# Redesigning a minibinder for a Microbacterium deaminase

The target is a reactive intermediate/imine deaminase from an unclassified Microbacterium.

Target sequence: MGDITYLGAREDRNFTPAVIAGGLVHVSGQASVDLETGAIISGTFEEEMRRCVANLETLLVAAGSSLRHVVRIGAFVTAEDQIPEYNRIYRELFAHPRPARTTWVSPLESVKVELDAVAVLARP

Starting binder sequence: QNEDESPEEIFEKYRKRLEMLIQYYIQTVKYFEKNGDSDPEEDREQLKEMIEVFFKNIRKKPSEELLEELLEFMLEIAEERLKELQ

Modelled complex:
Amino acid sequence: MGDITYLGAREDRNFTPAVIAGGLVHVSGQASVDLETGAIISGTFEEEMRRCVANLETLLVAAGSSLRHVVRIGAFVTAEDQIPEYNRIYRELFAHPRPARTTWVSPLESVKVELDAVAVLARP
Amino acid sequence: QNEDESPEEIFEKYRKRLEMLIQYYIQTVKYFEKNGDSDPEEDREQLKEMIEVFFKNIRKKPSEELLEELLEFMLEIAEERLKELQ
Repeated sequence: MGDITYLGAREDRNFTPAVIAGGLVHVSGQASVDLETGAIISGTFEEEMRRCVANLETLLVAAGSSLRHVVRIGAFVTAEDQIPEYNRIYRELFAHPRPARTTWVSPLESVKVELDAVAVLARP
Repeated sequence: QNEDESPEEIFEKYRKRLEMLIQYYIQTVKYFEKNGDSDPEEDREQLKEMIEVFFKNIRKKPSEELLEELLEFMLEIAEERLKELQ
């Protein structure tokens, strides 16, 4: 039986921000929100994507990982015409070699982009 | 531009967010402890990285010296809380 840590879990949340188990970190979908309050911070696609990845990085580091240790990204963007900009910013924010990735074009209620992640812990 | 703030003043300015970082840090330290991976130097480096990432997204960044002082201040708080959980 392995220990499982539910980082930031609260009874009043529908999800856990990050779960550490079996040497992996599973990060819930992140968006352009204030991590403390959950309030949506609307902006251009670039502004929202950069905040989304900043939130992801905050949780990864808090879980003993980092953006460099991400092995899988799941991403949602709201429109196909956003894909070139998404890829441009993605290449800037995720260094080579980049993680496995799936990107969906799908409606999101109030944000332009959402990313989840799986990462390995930075410690052996 | 050139005002020196104390670590306590910085902590109070961003209290809710820095408290969240301490909470997450404590949970992660306990995870590594339970899994036989306890390492105080690695723990310190992790909190340092958490603080650096936080201020990467803040327009006016504290000096490197002030960030190190903030790290020590937050480590003291975290250590006190960890002792209370024993």

All structures and binding effects here are computed, not measured.

## Round 1: Lys16Arg + Tyr31Arg + Glu42Val

The predicted verdict on these changes is a large loss. In the parent sequence, the binder's Tyr31, on helix 1, rests against target Asp3, Thr5, Ile20 and Leu121, while Lys16 meets target Glu36 and Glu42 meets target Arg123. The variant has no reliable pose, but arginine plausibly suits the hydrophobic Ile20 and Leu121 poorly.

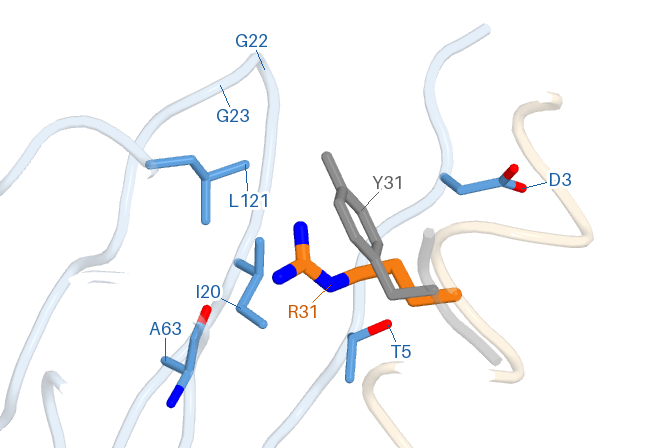
Tyr31Arg overlaid on the earlier pose near target Thr5, Ile20 and Leu121, with the old side chain gray, the new one orange and target residues blue. In every panel, a dashed line is a polar contact in that particular model; some don't hold up in repeat predictions, and the text doesn't count them.

## Round 2: Tyr31Trp + Glu49Lys + Met50Phe

Carrying these changes, the binder is predicted to bind far worse than the parent sequence. On helix 2, Glu49 originally touches target Val61, and Met50 covers Val61 and Ala62. No dependable pose remains; the bulkier rings at 31 and 50 may not fit.

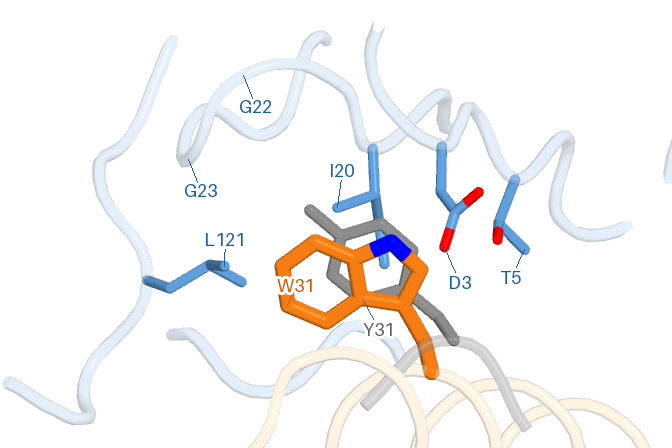
Tyr31Trp with target Asp3, Thr5, Ile20 and Leu121.

## Round 3: Lys16Ile + Asp39Asn

If you make these changes, predicted binding drops sharply. Ile16 still meets target Glu36, and loop residue 39 still grazes target Arg123. The binder's Gln46 loses its hydrogen bond to Arg123, but the contacts hardly explain so large a drop.

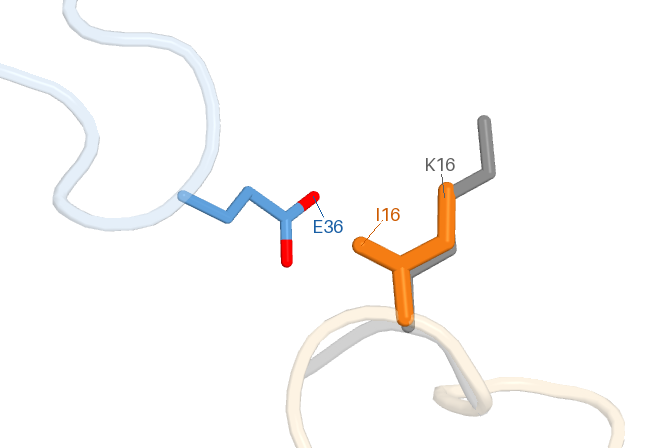
Lys16Ile beside target Glu36.

## Round 4: Phe32Ala + Lys34Arg + Glu42Ala

My expectation is that this trio greatly weakens binding. The parent's Phe32, on helix 1, lies against target Gly64, Leu121 and Arg123, and Lys34 touches target Asp3. The variant cannot be placed with confidence. Removing the ring probably sacrifices hydrophobic packing, though its effect is not isolated.

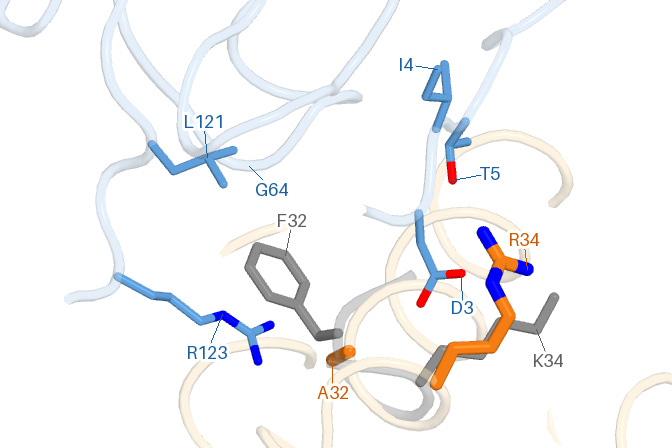
Phe32Ala and Lys34Arg overlaid on the earlier pose near target Asp3, Leu121 and Arg123.

## Round 5: Asp39Glu + Asp43Leu + Glu49Gln

The computed verdict here is a loss. Asp43, on helix 2, forms a salt bridge with target Arg123 that uncharged leucine cannot replace. Glu39 makes no lasting contact, and Gln49 only brushes target Val61. A new salt bridge from binder Lys34 to target Asp3 apparently fails to compensate.

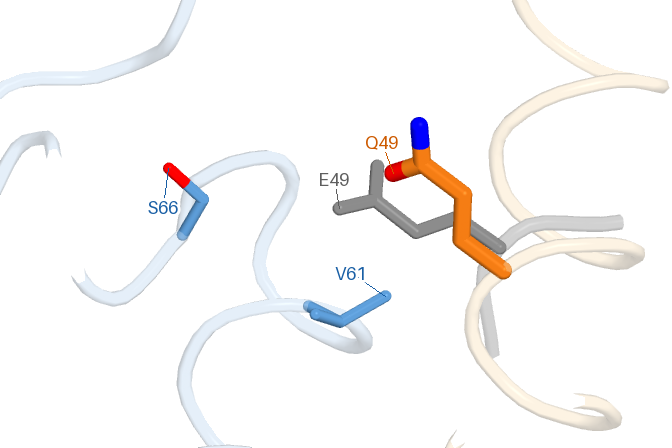
Glu49Gln with target Val61 and Ser66.

## Round 6: Tyr24Leu + Asp37Leu

With this pair, the binder is predicted to bind far better than the parent sequence. Tyr24, on helix 1, contacts target Leu7, Gly8, Leu59 and Ala62; leucine keeps just Leu7 and Ala62. Loop residue 37 goes from grazing target Arg123 to hydrogen bonding with it through the backbone. Binder Asn57 gains a hydrogen bond to target Thr58, while Gln46 loses its bond to Arg123.

A compact nonpolar side chain at 24 may let the helices settle more closely, but either change could be responsible. Both enter the parent sequence.

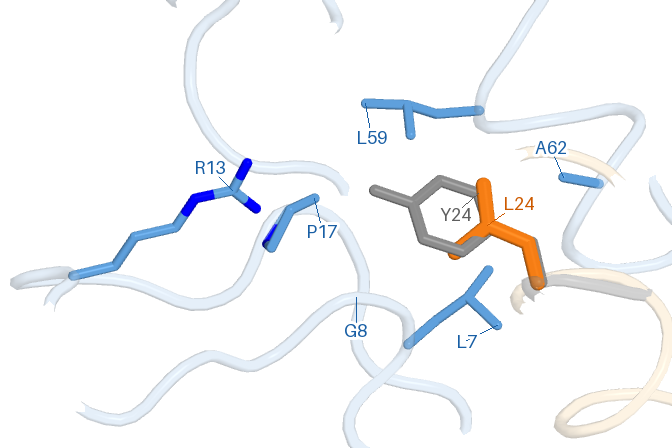
Tyr24Leu with target Leu7, Gly8, Leu59 and Ala62.

## Round 7: Gln27Glu + Glu42Ala

Make these changes and modelled binding goes down. Gln27, on helix 1, hydrogen bonds to the backbone of target Tyr6 and Gly8. Glutamate, lacking the amide's donor group, keeps only the Gly8 bond and the packing on Leu7. Ala42 no longer reaches target Arg123, so either loss could matter.

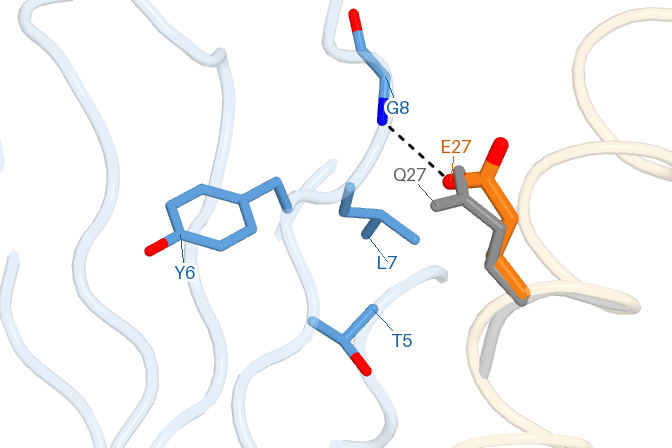
Gln27Glu with target Tyr6, Leu7 and Gly8.

## Round 8: Phe32Pro + Lys56Asn

I expect these changes to weaken binding severely. They remove the ring that covers target Leu121 and Arg123, along with the charge on helix 2 that pairs with target Glu57. Proline may also distort helix 1, and no credible pose emerges.

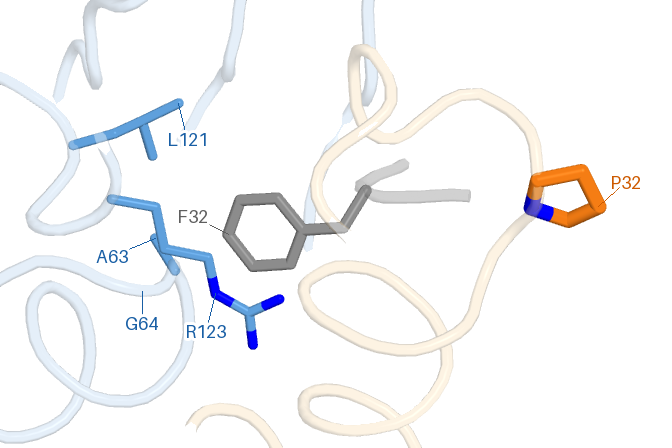
Phe32Pro overlaid on the earlier pose near target Leu121 and Arg123.

## Round 9: Leu37Tyr + Glu49Ile

The predicted verdict on this pair is neutral. Tyr37 preserves the backbone bond to target Arg123 and adds contact with Pro124. Ile49 touches target Val61 as glutamate does, and binder Val53 joins it. Both positions seem tolerant, but the parent sequence stays.

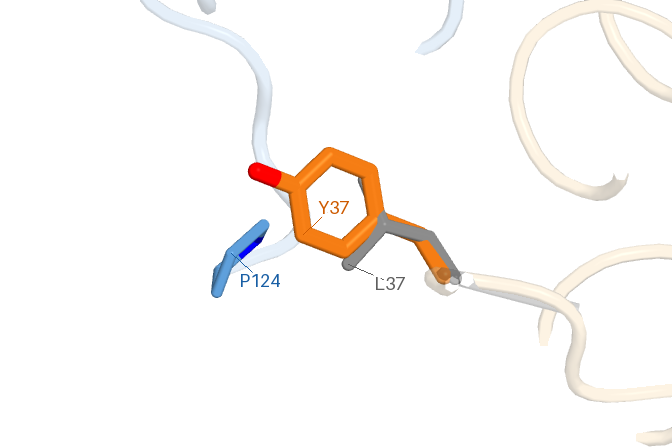
Leu37Tyr beside target Pro124.

## Round 10: Leu37Val + Glu42Arg

Carrying these changes, the binder is modelled to bind much like the parent sequence. Val37 gives up the backbone bond to target Arg123, and binder Gln46 leaves target Gly64. Arg42 still lies against Arg123, now with a like charge, and hydrogen bonds to the backbone of target Ala122. These effects may cancel, and neither change is kept.

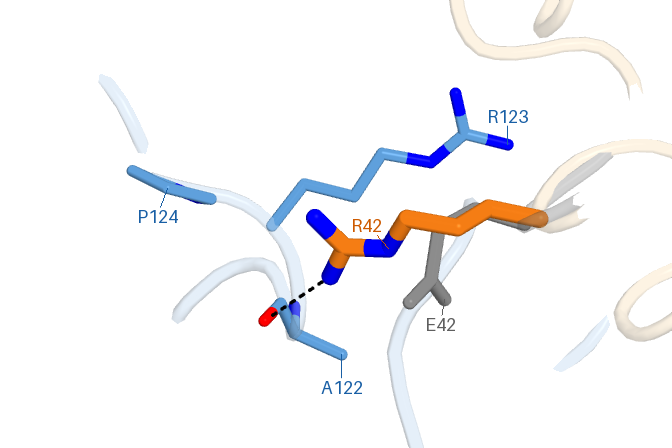
Glu42Arg with target Ala122, Arg123 and Pro124.

## Round 11: Lys16Arg + Leu24Ala + Asn35Ser

If you introduce these three, predicted binding falls steeply. The pose shifts: Ala24 touches target Leu7 and Ala63 instead of Leu7 and Ala62, and binder Gln27 trades its backbone bond with target Tyr6 for bonds with Asp3 and Ile20. Arg16 moves from target Glu36 toward the like-charged Arg10, and Ser35 loses asparagine's faint contact with target Met1 and Asp3. Alanine may be too small to hold helix 1 in register.

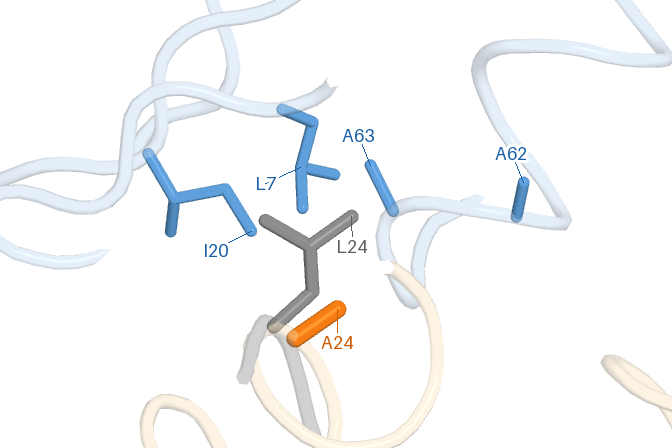
Leu24Ala, with the old binder overlaid on the new pose, near target Leu7, Ala62 and Ala63.

## Round 12: Arg17Lys + Tyr31Asp + Phe32Tyr

My expectation is that this set substantially weakens binding. Lys17, on helix 1, retains the salt bridge to target Asp34. However, Asp31 keeps only target Thr5, abandoning Ile20 and Leu121, and Tyr32 keeps Arg123 but also leaves Leu121. Binder Thr28, Lys34 and Leu37 lose contacts too. Uncovering the hydrophobic patch is the likeliest cause.

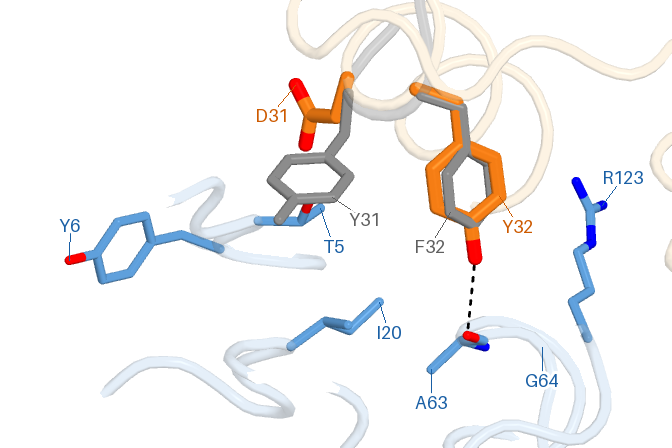
Tyr31Asp and Phe32Tyr, with the old binder overlaid on the new pose, near target Thr5, Ile20 and Arg123.

## Round 13: Lys16Pro + Lys34Arg + Met50Ile

The computed verdict on this trio is a gain. Where Lys34 merely touches target Asp3, arginine's broad guanidinium group forms a salt bridge and also hydrogen bonds to target Thr5. Ile50 covers target Val61 and Ala62 as methionine does, and binder Val53 gains contact with Val61. Pro16 scarcely reaches target Glu36. The new polar bonds and extra packing plausibly help, and all three changes join the parent sequence.

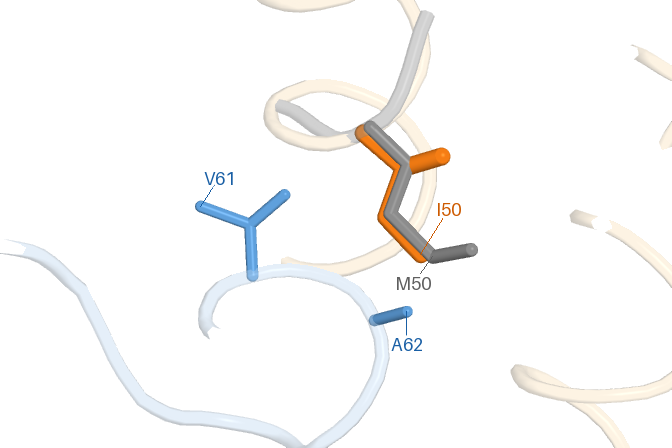
Met50Ile with target Val61 and Ala62.

## Round 14: Pro16Ser + Ile50Lys

With these changes, the binder is predicted to bind far worse than the parent sequence. No trustworthy pose is found. Since Pro16 contributes little contact, suspicion falls on Lys50, which would press a charge against the nonpolar target Val61 and Ala62.

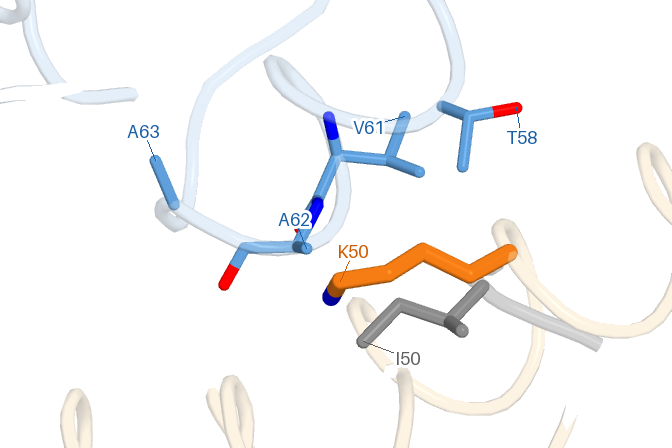
Ile50Lys overlaid on the earlier pose near target Val61 and Ala62.

## Round 15: Gln27Glu + Thr28Ala + Gln46His

If you make these changes, modelled binding stays about level. Glu27 again lacks the bond to target Tyr6, and Ala28 loses threonine's bond to the backbone of target Ala62 while still touching Ala63. On helix 2, His46 gives up glutamine's bond to target Arg123 but bonds to the backbone of Val61 and Gly64 as well as Ala62. Binder Glu49 leaves Val61. Histidine may offset the losses, and the parent sequence stands.

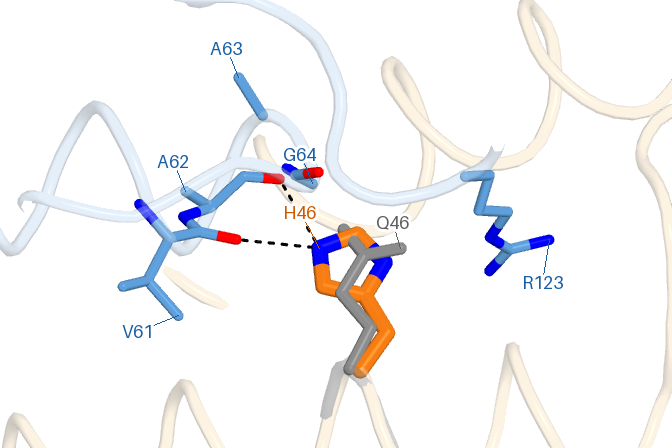
Gln46His with target Val61, Ala62, Gly64 and Arg123.

## Round 16: Arg34Lys + Ile50Met

I expect these reversions to weaken binding. Lys34 only touches target Asp3, without the salt bridge or the Thr5 bond. Met50 still covers target Val61 and Ala62, but binder Val53 leaves Val61 and binder Arg17 loses a salt bridge with target Glu36. This supports Arg34 and Ile50 as a pair, without separating their contributions.

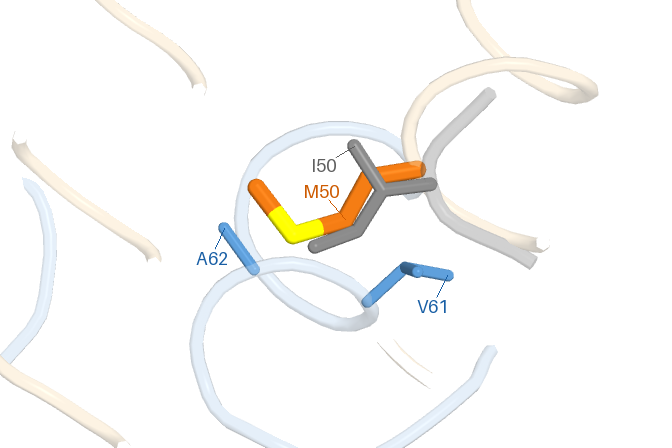
Ile50Met with target Val61 and Ala62.

## The final design and what the target wants

The best design comes from round 13 and carries Lys16Pro + Tyr24Leu + Lys34Arg + Asp37Leu + Met50Ile. It is predicted to bind far better than the starting binder, with a confidently modelled interface.

Final binder sequence: QNEDESPEEIFEKYRPRLEMLIQLYIQTVKYFERNGLSDPEEDREQLKEIIEVFFKNIRKKPSEELLEELLEFMLEIAEERLKELQ

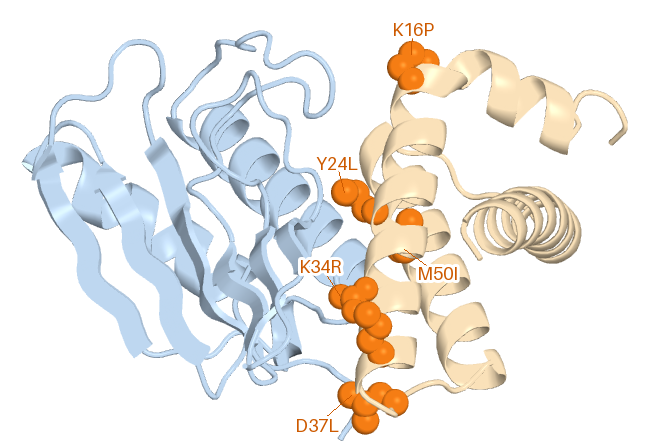
The final complex, with the target pale blue, the binder pale orange and side chains that differ from the start as orange spheres.

The predictions favor a hydrophobic center: the binder's Leu24 against target Leu7 and Ala62, Ile50 against Val61 and Ala62, and the rings of Tyr31 and Phe32 over the patch formed by Ile20 and Leu121.

Around it, they favor matched charges, with binder Arg34 facing target Asp3, Asp43 and Glu42 facing Arg123, Lys56 facing Glu57, and Arg17 facing Glu36. Polar side chains at 27, 28 and 46 can hydrogen bond to exposed target backbone, while 37 and 49 appear more permissive.

The predictions disfavor variants with a charge at 31 or 50, oversized rings at those positions, alanine at 24, no ring at 32 or no acid at 43. Because every round combines changes, each single-position preference remains an inference.